The target is a bacterial spermidine acetyltransferase from the Terrabacteria group, an enzyme that transfers acetyl groups to polyamines. The site spans a helix, several strands and their adjoining loops, and the binder is a nanobody.

Target sequence: MSIILREINRDNWKECIKLKPDETQVNFVASNVYSLLESKFEPSFFPLAIYSNETMVGFVMYGLDDDDGSWWVIRLMVDQNHQKNGYGKAAMLEAIEILRNKPGCARVFTSYVPENLVAEKLYLSLGFEKTGKIEDGEIVVCLPLDTKIER

Starting nanobody: EVQLVESGGGLVQPGGSLRLSCAASGFTFDSSYRIGWVRRAPGKGEELVARISLSGGTTYYADSVKGRFTISADISKNTAYLQMNSLRVEDTAVYYCARFARRGSSPRSEMIWGQGTLVTVSS

The two are predicted to dock like this:
């Protein structure tokens, strides 16, 4: 089963803001309401909905840091009723492919609070490596991208 | 508690100048943040007017204010400023200071807004 990343628009934004993480995770990732509002003031942030078939199962936002030119997966969440189905990993793989195709993107960054062991395990399993930096209480990890576009 | 407090608004004639200040408390200006000014004019939505990165000083300005407004920050005073020159009637708005995280996933990265300061440009 694959997922599709879709833009958030007038037809689906209400569904997106109703997605919730498990109650033990509420302090790991900012709410979708906030992320959508933030993207109106951050033109380099690109919020997307994660769909499995016609069901919205999560949210992912990637962005460019204009200060240093780095590309980030800023936030990733899967709704509590859809977790443990591989949607987080699938969404990360799709987001990484989007970023691989950005001009000059040689690496992808993300970060997570130390208590978010699920995210840590996911990111390390995808080949992200700890940078040794902690920013605003979040562990920063980096995935170097190869430049091959073959087939 | 984390707060942003704006000051310096008021009534000014077209062509005049004002300097807005945004003092932060409950957190320290550092490279994790950007500070911006958002305005809400009568009958209009919110517009990001200017923003400055605290990591390297990179600035953004809306086209409507380029060349007339200058944003700056004094990290040692935990304060950001908006110098508004050559003011026009259409600059009349409530001006809000906002803190933006550069990047970060947790709720700690959420924006903080001030209460706003009114700027009225009228002859």
């Amino acid at each position: 089963m694959s997922i599709i990343l879709r833009e958030i628009n007038r037809d689906n934004w209400k569904e997106c803001i109703k997605l919730k993480p498990d109650e033990t995770q509420v302090n790991f990732v900012a709410s979708n309401v906030y992320s959508l509002l933030e993207s109106k003031f951050e033109p380099s942030f690109f919020p997307l909905a994660i769909y499995s078939n016609e069901t919205m199962v999560g949210f992912v936002m990637y962005g460019l840091d204009d200060d240093d030119g780095s590309w980030w997966v800023i936030r990733l969440m899967v709704d509590q009723n859809h977790q443990k189905n591989g949607y987080g990993k699938a969404a990360m793989l799709e987001a990484i492919e989007i970023l691989r195709n950005k001009p000059g993107c040689a690496r992808v960054f993300t970060s997570y609070v130390p208590e978010n062991l699920v995210a840590e395990k996911l990111y390390l399993s995808l080949g992200f490596e700890k940078t040794g930096k902690i920013e605003d209480g979040e562990i920063v990890v980096c995935l170097p991208l190869d430049t091959k576009i073959e087939r | 508690e984390v707060q942003l407090v704006e000051s310096g608004g008021g009534l000014v004639q077209p062509g005049g100048s004002l300097r807005l200040s945004c003092a932060a408390s409950g957190f320290t200006f550092d490279s994790s943040y950007r500070i911006g000014w958002v305005r809400r004019a009568p009958g209009k939505g919110e517009e990001l007017v200017a923003r400055i990165s605290l990591s390297g000083g990179t600035t953004y300005y809306a086209d409507s204010v380029k060349g007339r407004f200058t944003i700056s920050a004094d990290i040692s005073k935990n304060t950001a400023y908006l110098q508004m020159n050559s003011l026009r009637v259409e600059d009349t708005a409530v001006y809000y200071c906002a803190r933006f995280a550069r990047r970060g996933s947790s709720p700690r990265s959420e924006m903080i807004w001030g209460q706003g300061t009114l700027v009225t440009v009228s002859s």

All structures and outcomes here come from computation, not measurement. Numbering runs sequentially along each chain rather than following an antibody scheme. Each round makes substitutions in the working design, meaning the best nanobody so far, and is judged against it.

Round 1. When R102N is introduced in CDR3, the predicted complex is weaker. The arginine forms salt bridges with target D65, D67 and D68, whereas asparagine only grazes D65. The likely cause is that a short, neutral amide cannot stand in for a long, positive side chain among clustered carboxylates. The starting design stays.

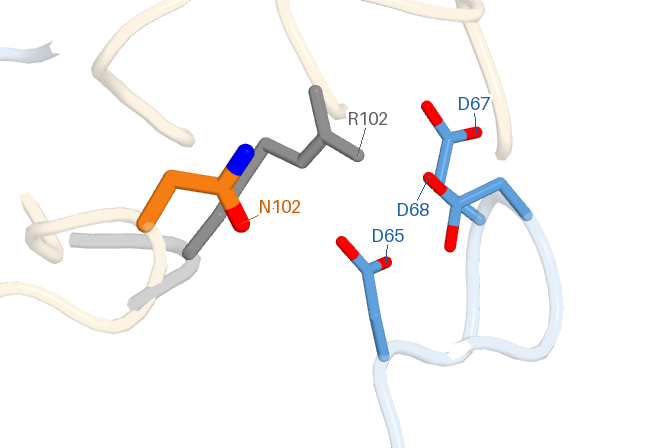
R102N beside target D65, D67 and D68, with the old side chain gray, the new one orange and target residues blue. Here and below, any dashes link polar atoms that lie close in one sampled model; the description keeps to bonds found in a majority of the models.

Round 2. R108K in CDR3: predicted binding is about level with the working design. Arginine lies at the fringe of target D136 and G137, and lysine just brushes D136. Keeping the charge at such a loosely engaged position seems to matter little, and the substitution is not adopted here.

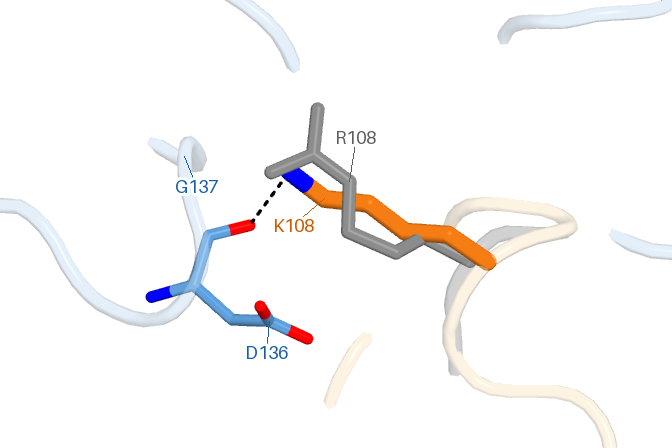
R108K near target D136 and G137.

Round 3. Binding-wise, the S55D variant is predicted to be essentially unchanged. This CDR2 serine hydrogen-bonds to target D67, and aspartate replaces that bond with a close approach between negative charges. That looks unfavorable, so the contacts don't explain the tolerance. Serine stays.

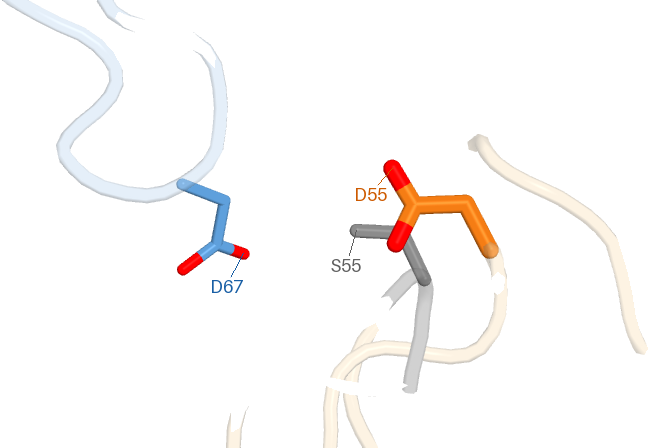
S55D next to target D67.

Round 4. With S105D in CDR3, the modelled complex is far weaker. Serine hydrogen-bonds to target E138 and the backbone of target S111, while its own backbone bonds to target A30, R75 and E138. The variant cannot be placed reliably, so there are no new contacts to read. A carboxylate beside E138 probably disrupts this close-fitting network, and the change is dropped.

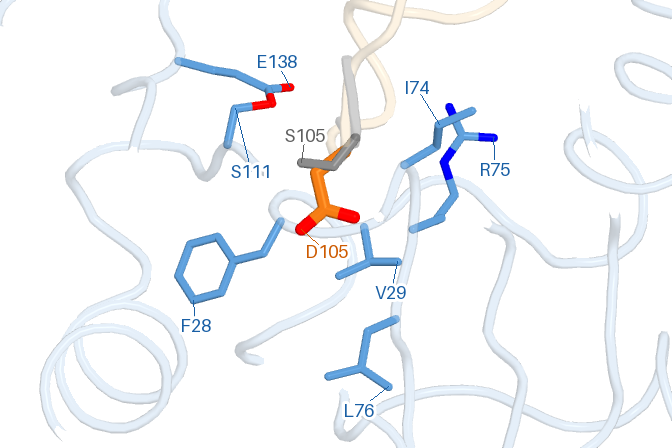
S105D among target residues including R75, S111 and E138.

Round 5. S55N/R103W/S109W on the binder: computed binding is sharply down. In the working design, binder S55 hydrogen-bonds to target D67 and binder S109 to target R75. Binder R103 lies against target W72 and pairs with D65, D68 and E135. No dependable binding arrangement emerges for the discarded variant. Losing the arginine is a plausible cause, but the substitutions cannot be separated.

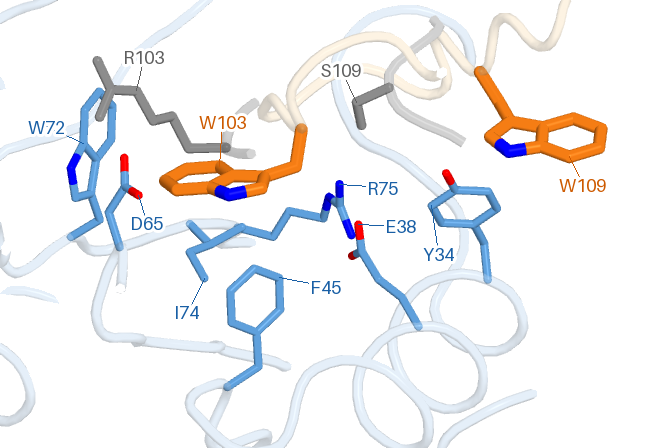
R103W and S109W with target residues including D65, W72 and R75.

Round 6. In predicted binding, the R34K/S55A/R108K variant is improved. In CDR1, arginine 34 forms salt bridges with target E42, D65 and D67, while lysine keeps only E42. Alanine 55 gives up the hydrogen bond to target D67, but the backbone of binder G56 picks one up. Lysine 108 now forms a salt bridge with target D136.

The polar contacts may simply be better distributed over the acidic surface. R108K made little difference alone, and no single substitution can take the credit. All three enter the working design.

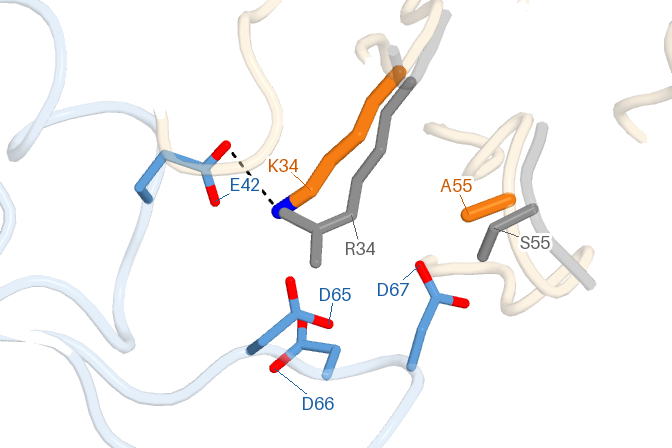
R34K and S55A with target E42, D65, D66 and D67.

Round 7. When F100L is made in CDR3, the predicted complex is about as tight as before. Phenylalanine rests against target F41, and the smaller leucine hardly reaches F41 or E42. Binder R51 gains a salt bridge to target D66, which may offset the lost ring contact. The working design is unchanged.

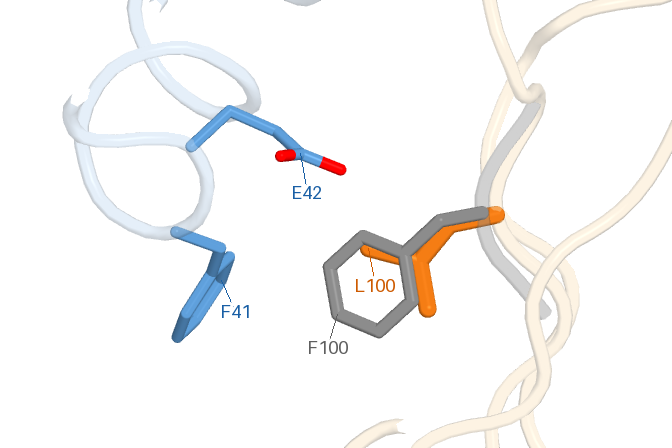
F100L beside target F41 and E42.

Round 8. G56R/G57Y/S109W on the binder: predicted binding is down. In CDR2, arginine 56 lies along target D67 and D68, while tyrosine 57 finds no lasting partner. Position 109 trades its hydrogen bond to target R75 for packing and a hydrogen bond at target D136. Binder R103 also loses its salt bridge to target D68. The added bulk may disturb existing pairings, though the responsible substitution is unclear. None is kept.

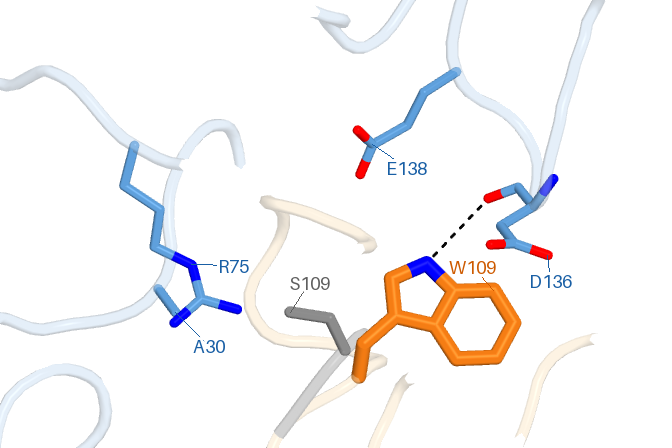
S109W with target A30, R75, D136 and E138.

Round 9. As for binding, the G57H variant is computed to be about the same. Glycine and histidine both make only glancing contact with target D67, and binder G56 loses its backbone hydrogen bond to that residue. The ring appears to have little to engage, so glycine stays.

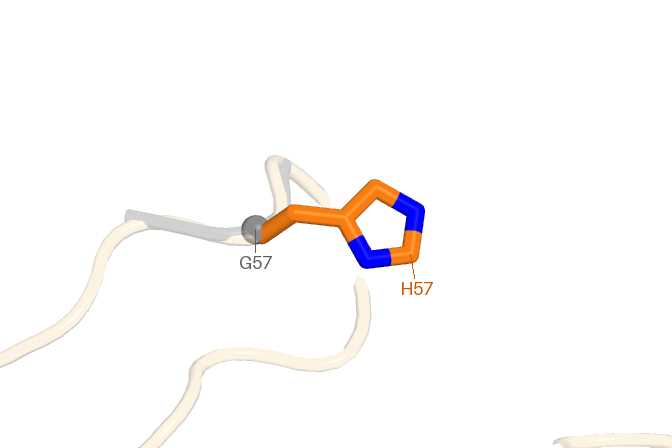
G57H, with no target residue close enough to be drawn.

Round 10. When Y33W is introduced in CDR1, the modelled complex is tighter. Tyrosine scarcely reaches target D136, whereas tryptophan packs against it. The larger indole plausibly closes a gap, even though binder S109 loses its hydrogen bond to target R75. Y33W is carried forward.

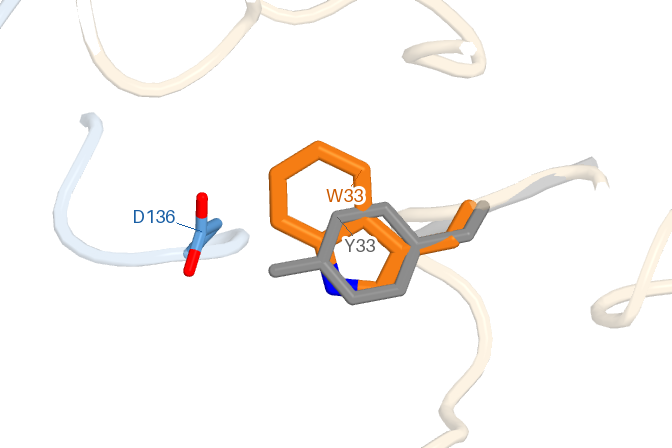
Y33W next to target D136.

Round 11. S105L on the binder: predicted binding falls far below the working design. Leucine presses against target E138 but loses the serine's hydrogen bonds to target A30, R75 and E138. Salt bridges from binder R102 to target D67 and from binder R103 to target D68 go too. Taken with S105D, this suggests the position needs both small size and a hydroxyl. Serine is retained.

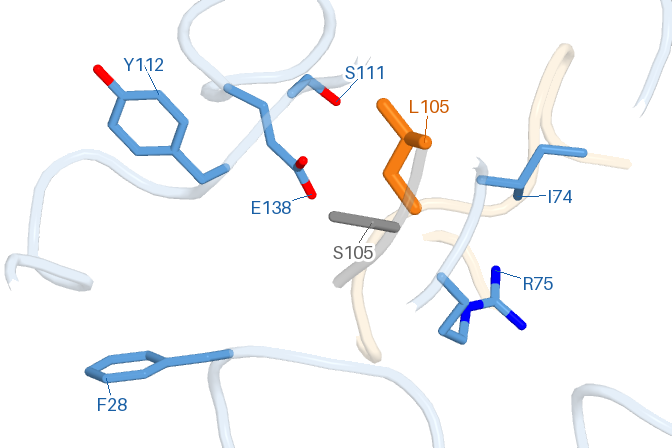
S105L among target residues including I74, R75 and E138.

Round 12. Binding-wise, the R103K variant is predicted to be impaired. Lysine still contacts target W72 and pairs with D65 and E135, but no longer with D68. Binder G56 and T58 also lose backbone bonds to target D67. Charge alone seems insufficient, perhaps because arginine's broad guanidinium can span carboxylates that a single ammonium group cannot. Arginine stays.

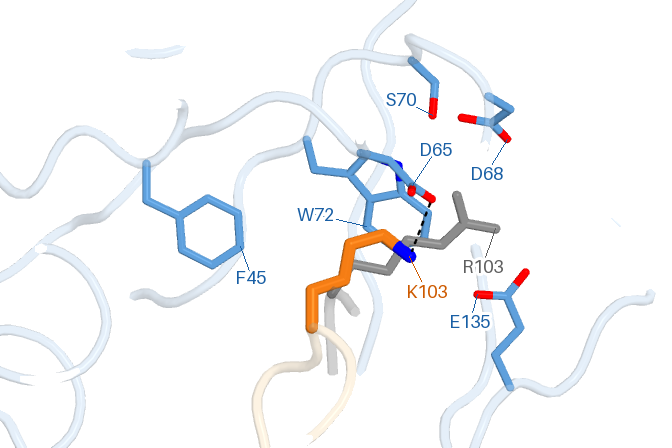
R103K with target residues including D65, D68, W72 and E135.

Round 13. When F100L is tried again, now alongside binder W33, the predicted complex is tighter. Leucine again gives up contact with target F41, but binder framework residues V38 and E46 now settle against that ring. Binder R51 again gains its salt bridge to target D66. Some contacts are lost, including binder W33 against target D136.

The smaller side chain may let the framework sit closer. Why this helps now and not in round 7 is unclear from the contacts, but it shows that a substitution's effect can depend on its background. F100L joins the working design.

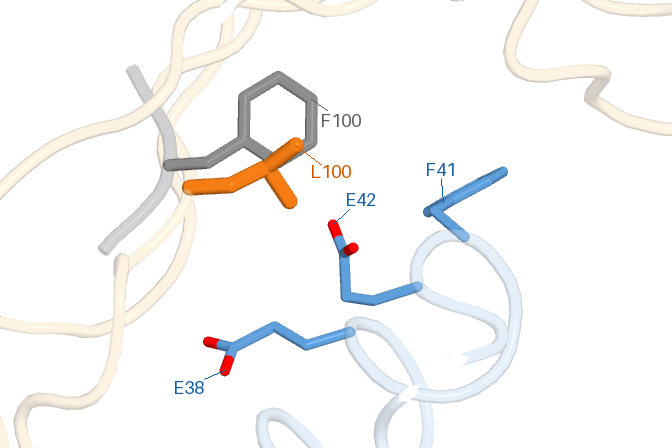
F100L with target E38, F41 and E42.

Round 14. G56R/R102W/G104F on the binder: modelled binding is greatly reduced. Arginine 56 lies against target D67, and phenylalanine 104 adds packing with target E135 and D136. Tryptophan 102 still touches target D65 but forfeits the salt bridges to that acidic loop, and binder K34 loses its pairing with target E42. Extra packing apparently fails to replace charge pairing, which fits round 1, although R102W is not isolated here. The set is rejected.

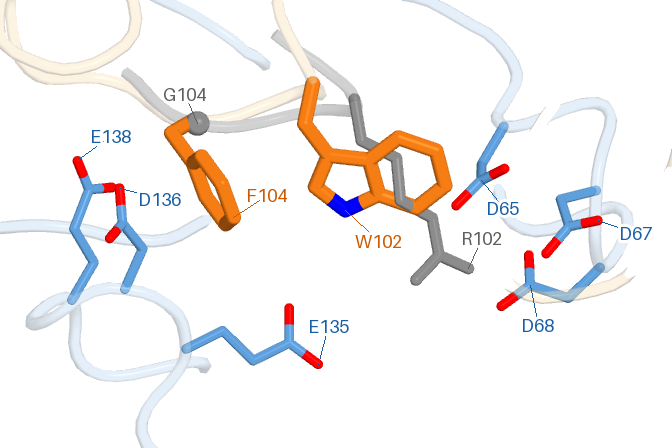
R102W and G104F with target residues including D65, D67, E135 and D136.

Round 15. In computed binding, the S32R/P107V/K108A variant is severely impaired. Arginine 32 gains a salt bridge to target D136, while alanine 108 loses the one lysine makes there. Proline 107 nestles against target N27, F28, V29 and A30, but valine holds no consistent contact. Losing the proline's shape, the lysine's charge or both may loosen CDR3. The working design stands.

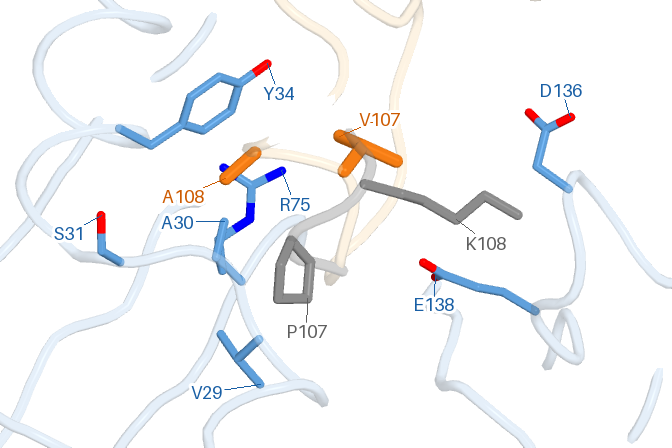
P107V and K108A with target residues including V29, A30 and D136.

Round 16. With K34T, the complex is predicted to be much weaker. Lysine forms a salt bridge with target E42, which the short, neutral threonine only skims. Binder M111 also loses its backbone bond to target E38, and binder W113 its contact with target L37. Since both arginine and lysine pair with E42, reach and positive charge are the likely requirements. Lysine is kept.

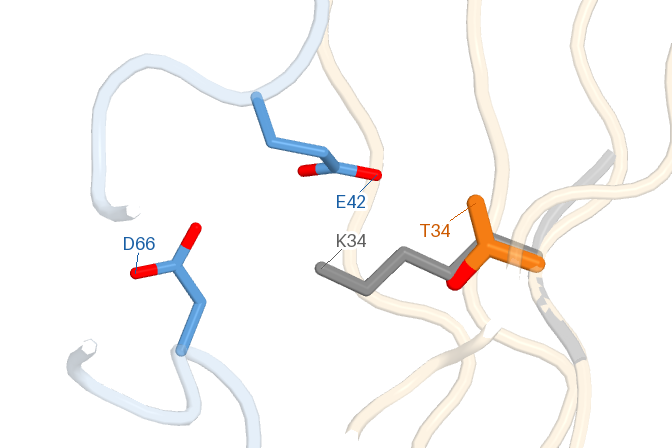
K34T near target E42 and D66.

Round 17. R51H/G56R/P107R on the binder: expected binding is lower than the working design's. In CDR2, histidine 51 offers a hydrogen bond to target E42 in place of salt bridges to E42 and D66, and arginine 56 again leans on target D67. Arginine 107 engages only N27 of the target loop that proline covers. Either loss could contribute, and nothing is carried forward.

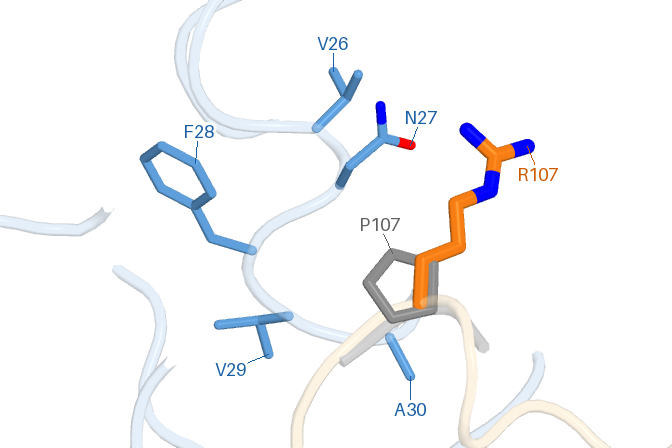
P107R beside target V26, N27, F28, V29 and A30.

Round 18. Binding-wise, the L100F/R103H/K108R variant is modelled as impaired. Phenylalanine 100 regains target F41, and arginine 108 keeps a salt bridge to target D136. Histidine 103 stays against target D65 and W72 but makes none of arginine's salt bridges. That loss fits round 12, though reversing F100L may also cost something. The variant is dropped.

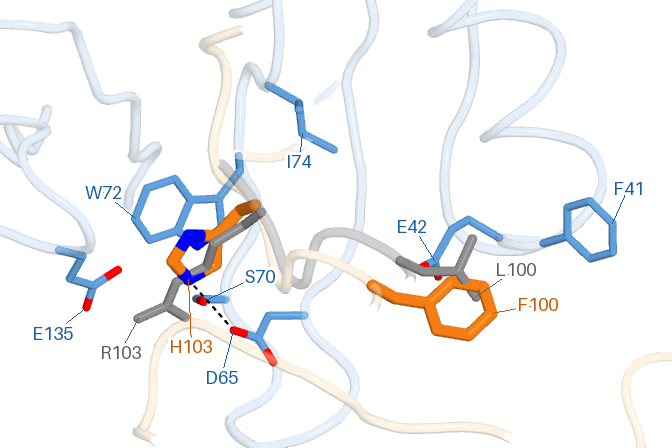
R103H and L100F with target residues including F41, D65, W72 and E135.

The best design overall is the one from round 13, carrying Y33W/R34K/S55A/F100L/R108K. It is predicted to bind far better than the starting nanobody, and its interface is modelled with confidence.

Final nanobody: EVQLVESGGGLVQPGGSLRLSCAASGFTFDSSWKIGWVRRAPGKGEELVARISLAGGTTYYADSVKGRFTISADISKNTAYLQMNSLRVEDTAVYYCARLARRGSSPKSEMIWGQGTLVTVSS

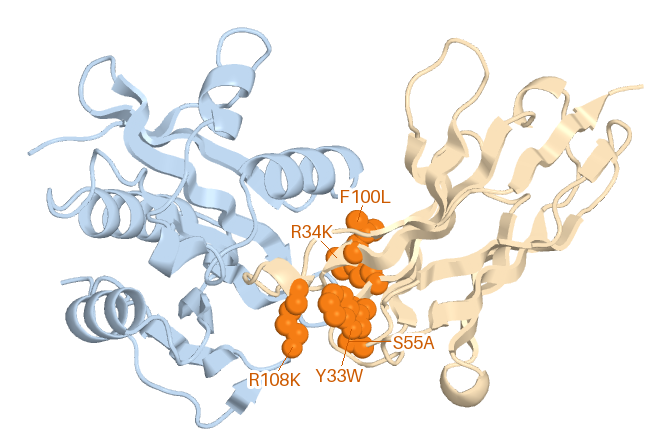
The final complex, with the target pale blue, the binder pale orange and side chains that differ from the start as orange spheres.

For this target, the predictions favor well-placed positive charge. Keep arginine at binder 102 and 103, facing the target's D65, D67 and D68 loop, with 103 also reaching W72 and E135. Target E42 is best met by a long, positive side chain at binder 34, supported by binder R51. Binder 105 favors serine, small enough to hydrogen-bond in close quarters beside target E138.

Around those anchors, the predictions prefer tryptophan at binder 33 and, in that background, leucine at 100, with binder V38, E46, L48 and M111 surrounding target F41. Binder P107 on the target's N27 to A30 loop and binder K108 at target D136 also look worth keeping, though that evidence comes from combined substitutions. Binder 55 and 57 appear more tolerant. Avoid removing the charge at binder 34, 102 or 103, enlarging serine 105, or adding several bulky side chains at once, since new packing does not appear to repay the loss of established salt bridges and hydrogen bonds.